The starting design is an antibody Fv modelled against the tRNA-binding domain of the phenylalanine–tRNA ligase beta subunit from Thiobacillus denitrificans. Every structure here is a prediction, and every binding outcome is inferred from those structures without measurement.

Target: APPFNDVVVAEILSAQKHPDADRLRVCQVDIGEAAPATIVCGAPNAAAGLKVPCARPGAKLPGIEIKVAKVRGVESFGMLCSTKELGLEGAADGLMVLPDDAPVGEDLR

Starting design: VH: EVQLVESGGGLVQPGKSLKLSCEASGFTFSRSIMHWVRQAPGRGLESVAYISYDGNDIKYADAVKGRFTVSRDNAKNLLFLQMNILKSEDTAMYYCARQKSKIFYWGQGTMVTVSS VL: DIQMTQSPSSLPASLGDRVTINCQASQDIFKPLNWYQQKPGKAPKLLIYYANILKDGVPSRFSGSGSGRDSSFTISSLESEDIGSYYCQQSFDPPITFGPGTKLEIK

The two are predicted to dock like this:
Amino acid sequence: APPFNDVVVAEILSAQKHPDADRLRVCQVDIGEAAPATIVCGAPNAAAGLKVPCARPGAKLPGIEIKVAKVRGVESFGMLCSTKELGLEGAADGLMVLPDDAPVGEDLR
Amino acid sequence: EVQLVESGGGLVQPGKSLKLSCEASGFTFSRSIMHWVRQAPGRGLESVAYISYDGNDIKYADAVKGRFTVSRDNAKNLLFLQMNILKSEDTAMYYCARQKSKIFYWGQGTMVTVSS
Amino acid sequence: DIQMTQSPSSLPASLGDRVTINCQASQDIFKPLNWYQQKPGKAPKLLIYYANILKDGVPSRFSGSGSGRDSSFTISSLESEDIGSYYCQQSFDPPITFGPGTKLEIK
Repeated sequence: APPFNDVVVAEILSAQKHPDADRLRVCQVDIGEAAPATIVCGAPNAAAGLKVPCARPGAKLPGIEIKVAKVRGVESFGMLCSTKELGLEGAADGLMVLPDDAPVGEDLR
Repeated sequence: EVQLVESGGGLVQPGKSLKLSCEASGFTFSRSIMHWVRQAPGRGLESVAYISYDGNDIKYADAVKGRFTVSRDNAKNLLFLQMNILKSEDTAMYYCARQKSKIFYWGQGTMVTVSS
Repeated sequence: DIQMTQSPSSLPASLGDRVTINCQASQDIFKPLNWYQQKPGKAPKLLIYYANILKDGVPSRFSGSGSGRDSSFTISSLESEDIGSYYCQQSFDPPITFGPGTKLEIK
């Protein structure tokens, strides 16, 4: 069984520099809901247009439960995930990039 | 199917203004990043403007800053480029481009000629 | 803005040749890098995206590789319809930027 829950396919709609942290981005992310979610991301490969796994608040991942949190003064409503954070084989530091045809909003398997 | 149709090009004198439009269909325009890209005759491709899905993040090429304004009307599926204080070096084919995920889709272009 | 360079600027080649075009970015762009073919009077046609993914309907003789600052585009065996100009383009950080182009000519 996957070592995580409540992780969906998401698309980064925009990624702007965080106002108070040069290595962070404030992303607007389509998670399949009516409004995009604001998520602060520190992964160096974050870019608009990518489909990535997104853990919703309440998701349980290896070693962490995802919560709504302020990151350097900006509220973040989830986490964009690497393979490492999901406990998947081949763990890498950057965001896991999904195929272009991955259906936004569907549970990640 | 994705369709992008540019309009509003033509012959215009230096110092004058022109407004380009791009009509989009076949996709969710309000969730797409849009670009204006131009190509002067015999030259390479040059990005002119970037606008995020909601219009809140905008970038311009240095050569057009302060003169051109990109905007979008998500209710009507329209992308605009307001071009003020036109110069002869602005003569180019202007393309509307849609970015969705990793893939870019292009219109056929509208020609702008700036000449006295 | 991210500066893109491209070499060679002009590439004469014979049918059947293996052709390689190189692209460099002024900073690490990871994988969001595209390759376009453009015929005179036409809009650019996307061939390769995300450095190495072949767009549907594009012949398998075309390929891309690389990441970070250095990327390349290859035609494994040149055909007559491959005449045109080729551009690399980064989509990592807006505004998107293009290489200056490579004009591919068949002799």

Numbering runs sequentially along each chain; residues marked VH or VL are the binder's, and all others the target's. The first two VH loops lie over strands bearing Leu13, Gln16, Gln28 and Asp30, while the third reaches between Glu11 and Asp100. VL covers the loop around Asn45 and also meets Val97 and Asp100. This is our first working design.

## Variant 1: VH 31

What does VH Arg31Asn do in CDR-H1?

Prediction: It impairs binding. Arginine forms a salt bridge with Asp30, hydrogen-bonds to the Ala34 backbone and rests against Pro36. The shorter, neutral asparagine only grazes Leu13, and a new salt bridge between VL Asp93 and Arg25 apparently cannot compensate.

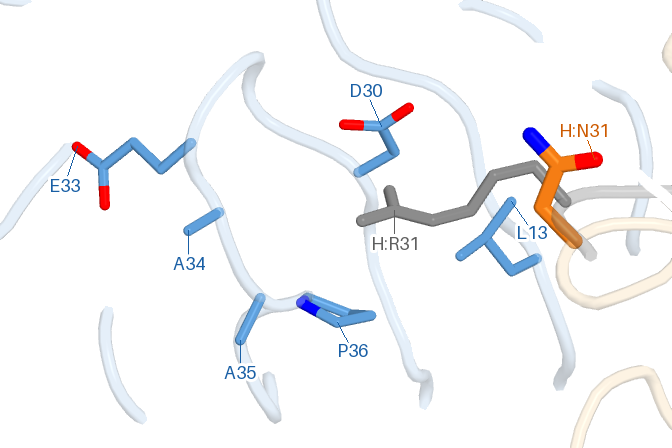
VH Arg31Asn near Leu13, Asp30 and Pro36, with the old side chain gray, the new orange and target residues blue. Here and below, any dashes link polar atoms that lie close in one sampled model; only those that persist from model to model count as bonds in the text.

## Variant 2: VH 100

How does VH Lys100Gly fare in CDR-H3?

Prediction: It binds far worse. Lysine lies against Glu11 and pairs with its charge. Glycine can do neither, which may be why this complex cannot be modelled reliably.

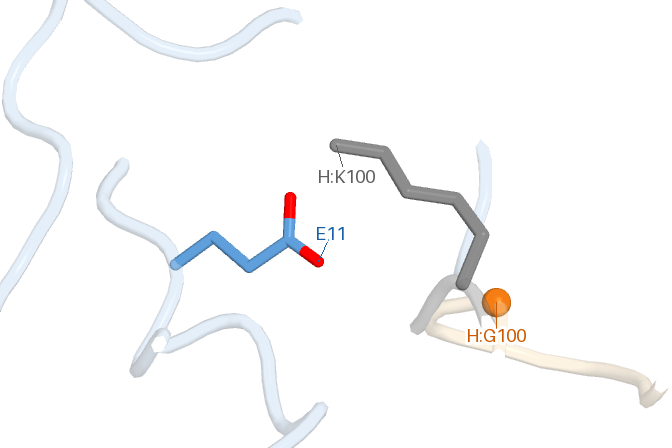
VH Lys100Gly beside Glu11, laid onto the earlier pose.

## Variant 3: VL 92

What follows from VL Phe92Met in CDR-L3?

Prediction: The variant is far inferior by the score. Phenylalanine covers Asn45 and Ala47, whereas the methionine variant has no dependable placement. A flexible, unbranched chain may support this loop poorly.

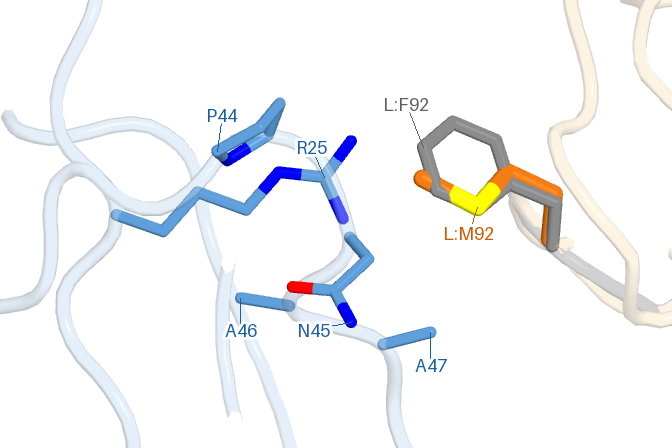
VL Phe92Met near Asn45 and Ala47.

## Variant 4: VH 52 and VL 30

What happens with VH Ser52Asp and VL Phe30Tyr together?

Prediction: Binding is essentially unchanged, and neither is kept. Either residue at VH 52 just brushes Ser14. The tyrosine ring keeps phenylalanine's contact with Asn45 but not Pro44. Elsewhere, the salt bridge from VL Asp93 to Arg25 appears and VH Ser101 loses its hydrogen bond to Gly49, so gains and losses may cancel.

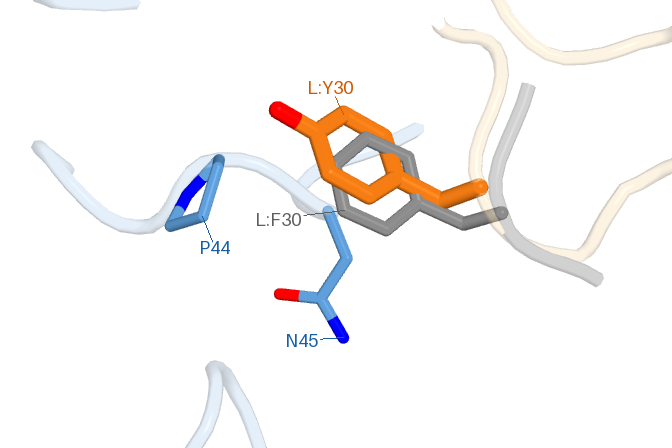
VL Phe30Tyr beside Pro44 and Asn45.

## Variant 5: VL 49

How does the framework substitution VL Tyr49Val turn out?

Prediction: It greatly impairs binding, leaving the pose uncertain. Tyrosine both lies against Asp100 and hydrogen-bonds to it. Valine lacks the hydroxyl and probably the reach.

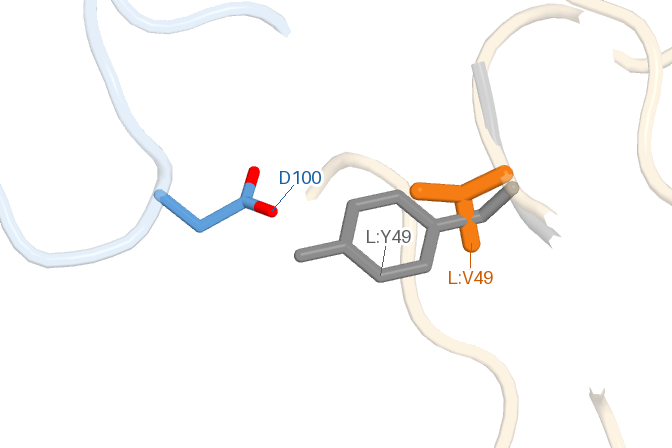
VL Tyr49Val near Asp100, laid onto the earlier pose.

## Variant 6: VH 31

What about a hydrophobic residue, with VH Arg31Ile?

Prediction: It binds worse, and its placement is unreliable. Isoleucine's side chain cannot replace arginine's bonds to Asp30 and Ala34, suggesting that this site needs a polar partner.

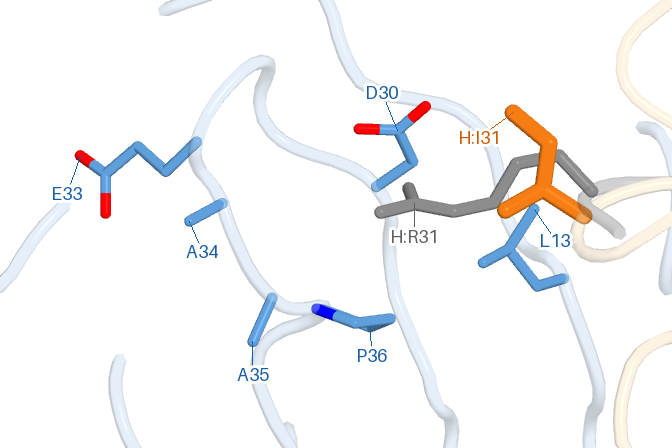
VH Arg31Ile near Asp30, Ala34 and Pro36.

## Variant 7: VH 57 and VL 50

What comes of pairing VH Asp57Gly with VL Tyr50Leu, one in each chain's second loop?

Prediction: The pair is far inferior by the score. Glycine removes the side chain touching Gln16, and leucine replaces the ring resting on Val97. With no trustworthy complex, we cannot apportion the loss.

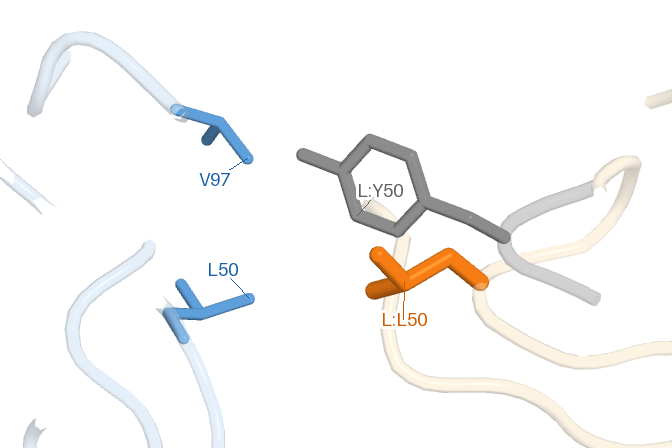
VL Tyr50Leu near Leu50 and Val97.

## Variant 8: VH 53 and 57

How does CDR-H2 respond to VH Tyr53Leu with VH Asp57Thr?

Prediction: Binding becomes much worse, with no clear docking position. Tyrosine spans Leu13, Gln28 and Pro36, a broad patch for leucine to cover, while threonine removes the charge beside Gln16. Either could be responsible.

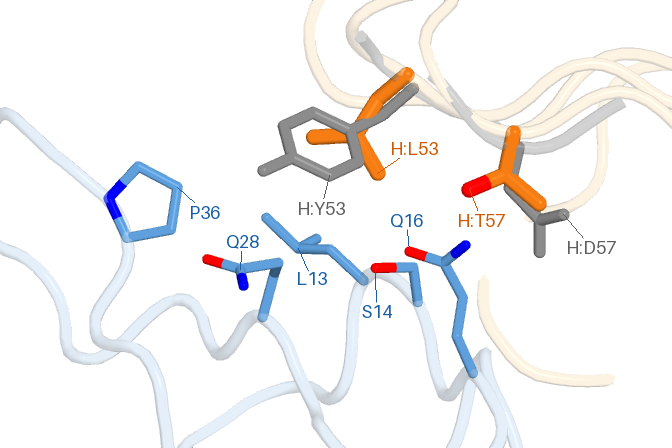
VH Tyr53Leu and Asp57Thr near Leu13, Gln16, Gln28 and Pro36, laid onto the earlier pose.

## Variant 9: VH 57

What does VH Asp57Tyr do alone?

Prediction: It severely impairs binding and leaves the pose unresolved. A bulky ring might crowd Gln16, but the smaller glycine and threonine also appear in much poorer variants. Aspartate's one modest contact does not explain this sensitivity.

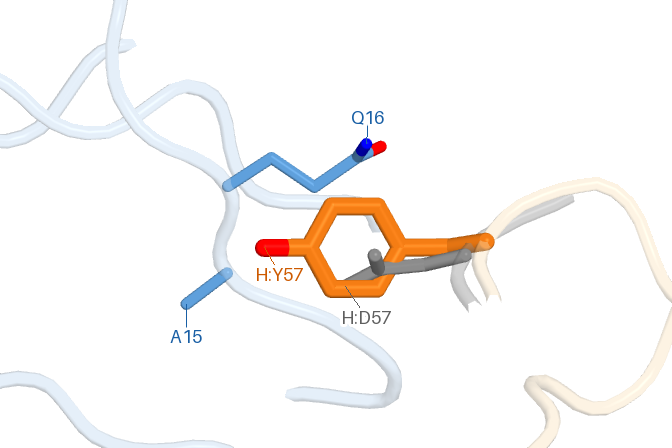
VH Asp57Tyr beside Ala15 and Gln16, laid onto the earlier pose.

## Variant 10: VH 33

How much does VH Ile33Val matter in CDR-H1?

Prediction: It binds far worse, with no reliable pose. Isoleucine sits against Ala48. Valine is one carbon smaller and may fall short of that small side chain.

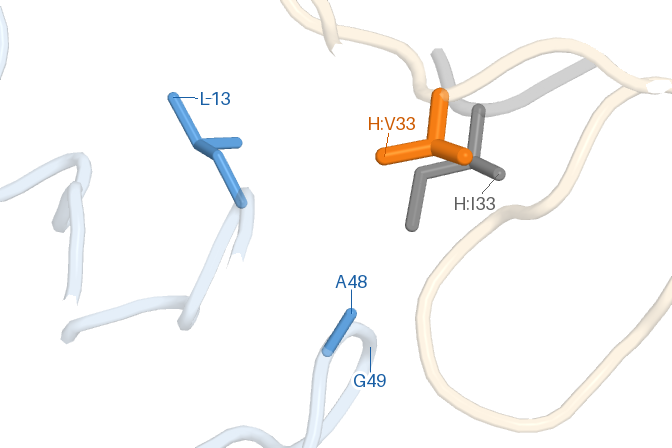
VH Ile33Val near Leu13, Ala48 and Gly49.

## Variant 11: VL 50

Where does VL Tyr50Asn leave us?

Prediction: It is greatly inferior by the score, and the complex is uncertain. The ring over Val97 gives way to a small amide. Leucine also belongs to a much poorer variant, so a broad aromatic surface may matter here.

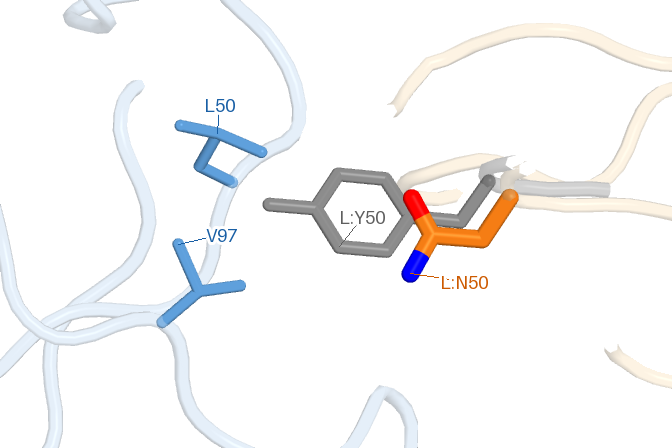
VL Tyr50Asn near Leu50 and Val97.

## Variant 12: VH 31 and 100

What happens when VH Arg31Asn and VH Lys100Gly are combined?

Prediction: Together they improve binding and become the working design, although each alone does harm. VH Asn31 gives up arginine's contacts with Ala34 and Pro36, but now hydrogen-bonds to Glu11 and Asp30 and lies against Leu13. VH Gly100 only skims Gly49 and Asp100. Its neighbour VH Ser101 gains a backbone-to-backbone hydrogen bond with Gly49, contact with Leu50 and a bond to the Lys51 backbone.

Removing lysine plausibly frees Glu11 for asparagine and lets CDR-H3 settle closer. That seems to outweigh VH Tyr53 leaving Gln28 and Pro36, and VH Asp57 drawing away from Gln16.

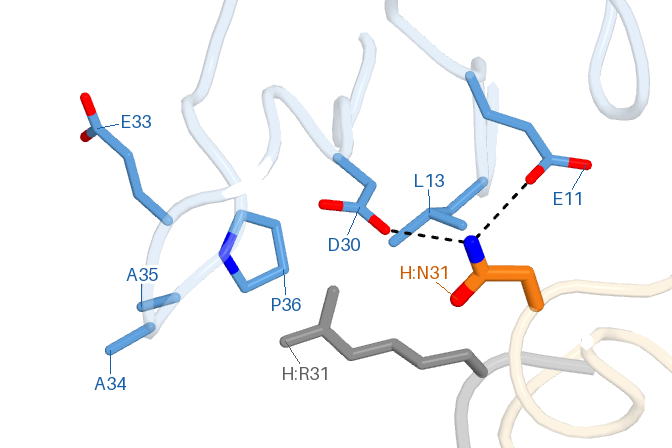
VH Arg31Asn near Glu11, Leu13 and Asp30.

## Variant 13: VH 53 and VL 92

How do VH Tyr53Trp and VL Phe92Thr fare on this background?

Prediction: They bind much worse, without a credible pose. Tryptophan may be too large against Leu13, or threonine too small to cover Asn45; the pair cannot tell us which.

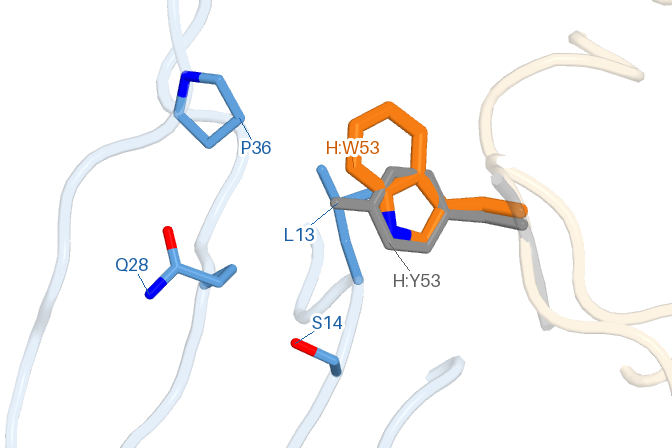
VH Tyr53Trp near Leu13, Ser14, Gln28 and Pro36.

## Variant 14: VH 101

What is the effect of VH Ser101Leu in CDR-H3?

Prediction: It sharply impairs binding, and the placement becomes doubtful. Serine nestles among Leu50, Lys51 and Asp100, hydrogen-bonding to the backbones of Gly49, Lys51 and Leu98. Leucine has no hydroxyl and is probably too bulky for this niche.

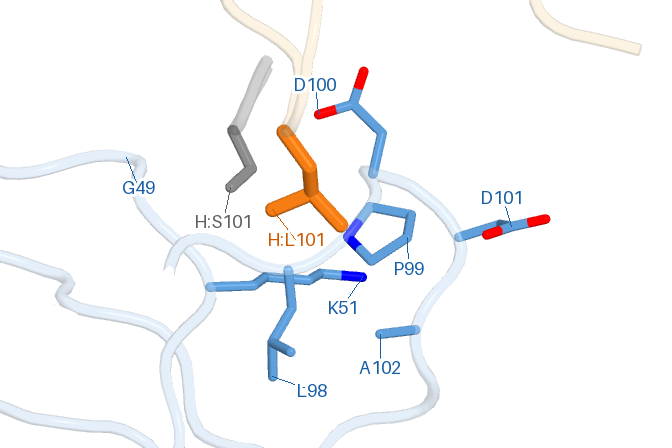
VH Ser101Leu near Gly49, Lys51, Leu98 and Asp100, laid onto the earlier pose.

## Variant 15: VL 92

What about VL Phe92Leu?

Prediction: It is superior by the score and joins the working design. Leucine touches Asn45 as phenylalanine does, so the gains lie nearby: VL Phe30 meets Pro44, VL Pro32 meets Asn45, and VL Asp93 pairs with Arg25. VH Ile103 loses a backbone hydrogen bond to Asp100. A compact, branched side chain may seat the VL loops more closely.

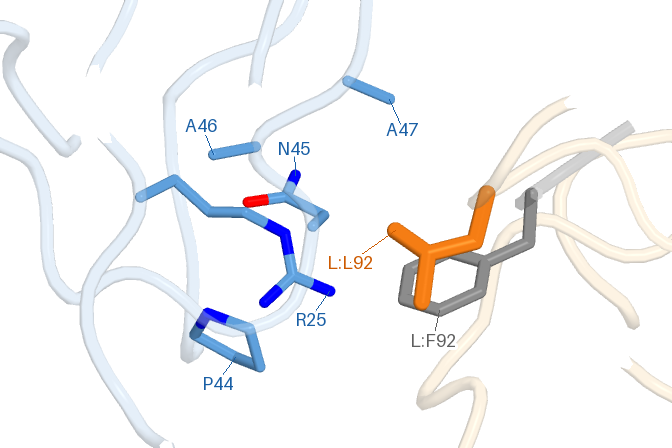
VL Phe92Leu near Arg25, Pro44 and Asn45.

## Variant 16: VH 33

How does VH Ile33Met compare?

Prediction: It binds better and is carried forward. Methionine keeps isoleucine's contact with Ala48; VH Ile103 regains its bond to Asp100, while VL Tyr50 leaves Val97. Given valine's result, reach may matter here, though the contacts explain the gain only partly.

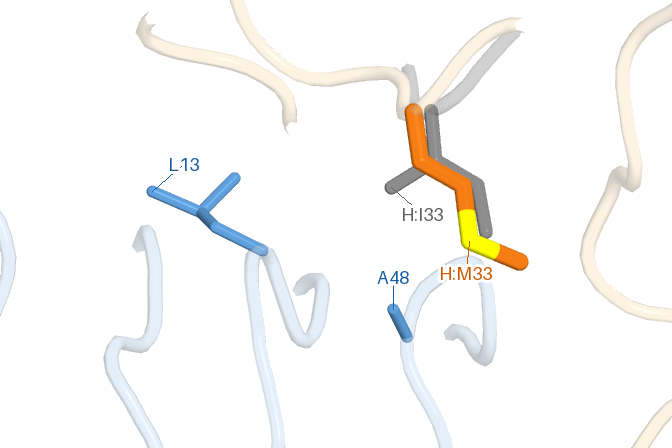
VH Ile33Met near Leu13 and Ala48.

## Variant 17: VH 57 and VL 92

What results from VH Asp57Arg with VL Leu92Met?

Prediction: The pair binds far worse and cannot be placed with confidence. Arginine reverses a charge now only brushing Gln16, and methionine replaces the leucine against Asn45. Both positions have proved sensitive, so neither takes sole blame.

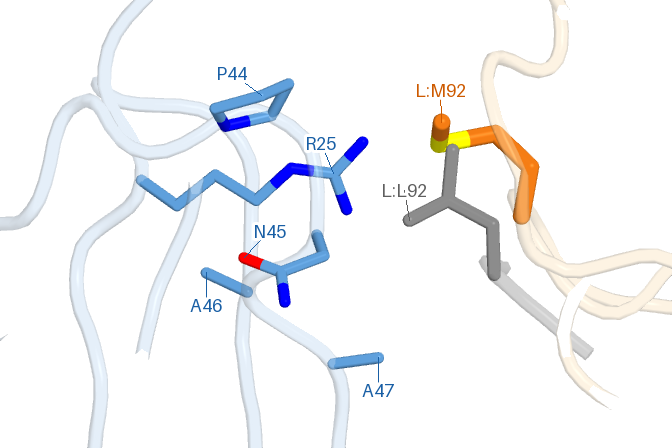
VL Leu92Met near Arg25, Asn45 and Ala47, laid onto the earlier pose.

## The final design

The best design is variant 16, carrying VH Arg31Asn, VH Ile33Met, VH Lys100Gly and VL Phe92Leu. It has a confidently modelled interface and is predicted to bind far better than the start.

Final design: VH: EVQLVESGGGLVQPGKSLKLSCEASGFTFSNSMMHWVRQAPGRGLESVAYISYDGNDIKYADAVKGRFTVSRDNAKNLLFLQMNILKSEDTAMYYCARQGSKIFYWGQGTMVTVSS VL: DIQMTQSPSSLPASLGDRVTINCQASQDIFKPLNWYQQKPGKAPKLLIYYANILKDGVPSRFSGSGSGRDSSFTISSLESEDIGSYYCQQSLDPPITFGPGTKLEIK

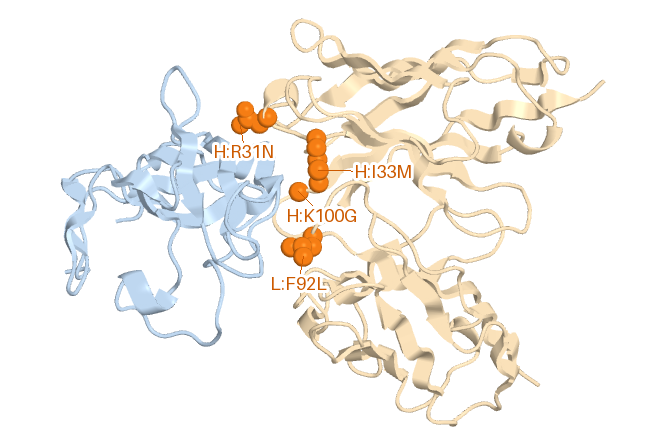
The whole final complex, with the target pale blue, the binder pale orange and side chains that differ from the start as orange spheres.

## What the target wants

The predictions favor a small, hydrogen-bonding serine at VH 101, fitted against the backbone from Gly49 to Lys51, with the VH 102 and 103 backbones and VH Tyr105 holding Asp100. Glu11 and Asp30 suit asparagine at VH 31, provided glycine accompanies it at VH 100. Ala48 suits a long hydrophobic methionine at VH 33, and VH Tyr53 covers Leu13 and Ser14.

Around Asn45, the predictions favor leucine at VL 92 alongside VL Phe30, Pro32 and Tyr50, the last now hydrogen-bonding to Asn45, with VL Asp93 opposite Arg25. They also favor keeping VL Tyr49 and VH Asp57, although neither makes a substantial final contact. They argue against leucine's bulk at VH 101, shortening VH 33, methionine at VL 92, stripping the rings from VL 49 or 50, and making either the VH 31 or VH 100 substitution without the other.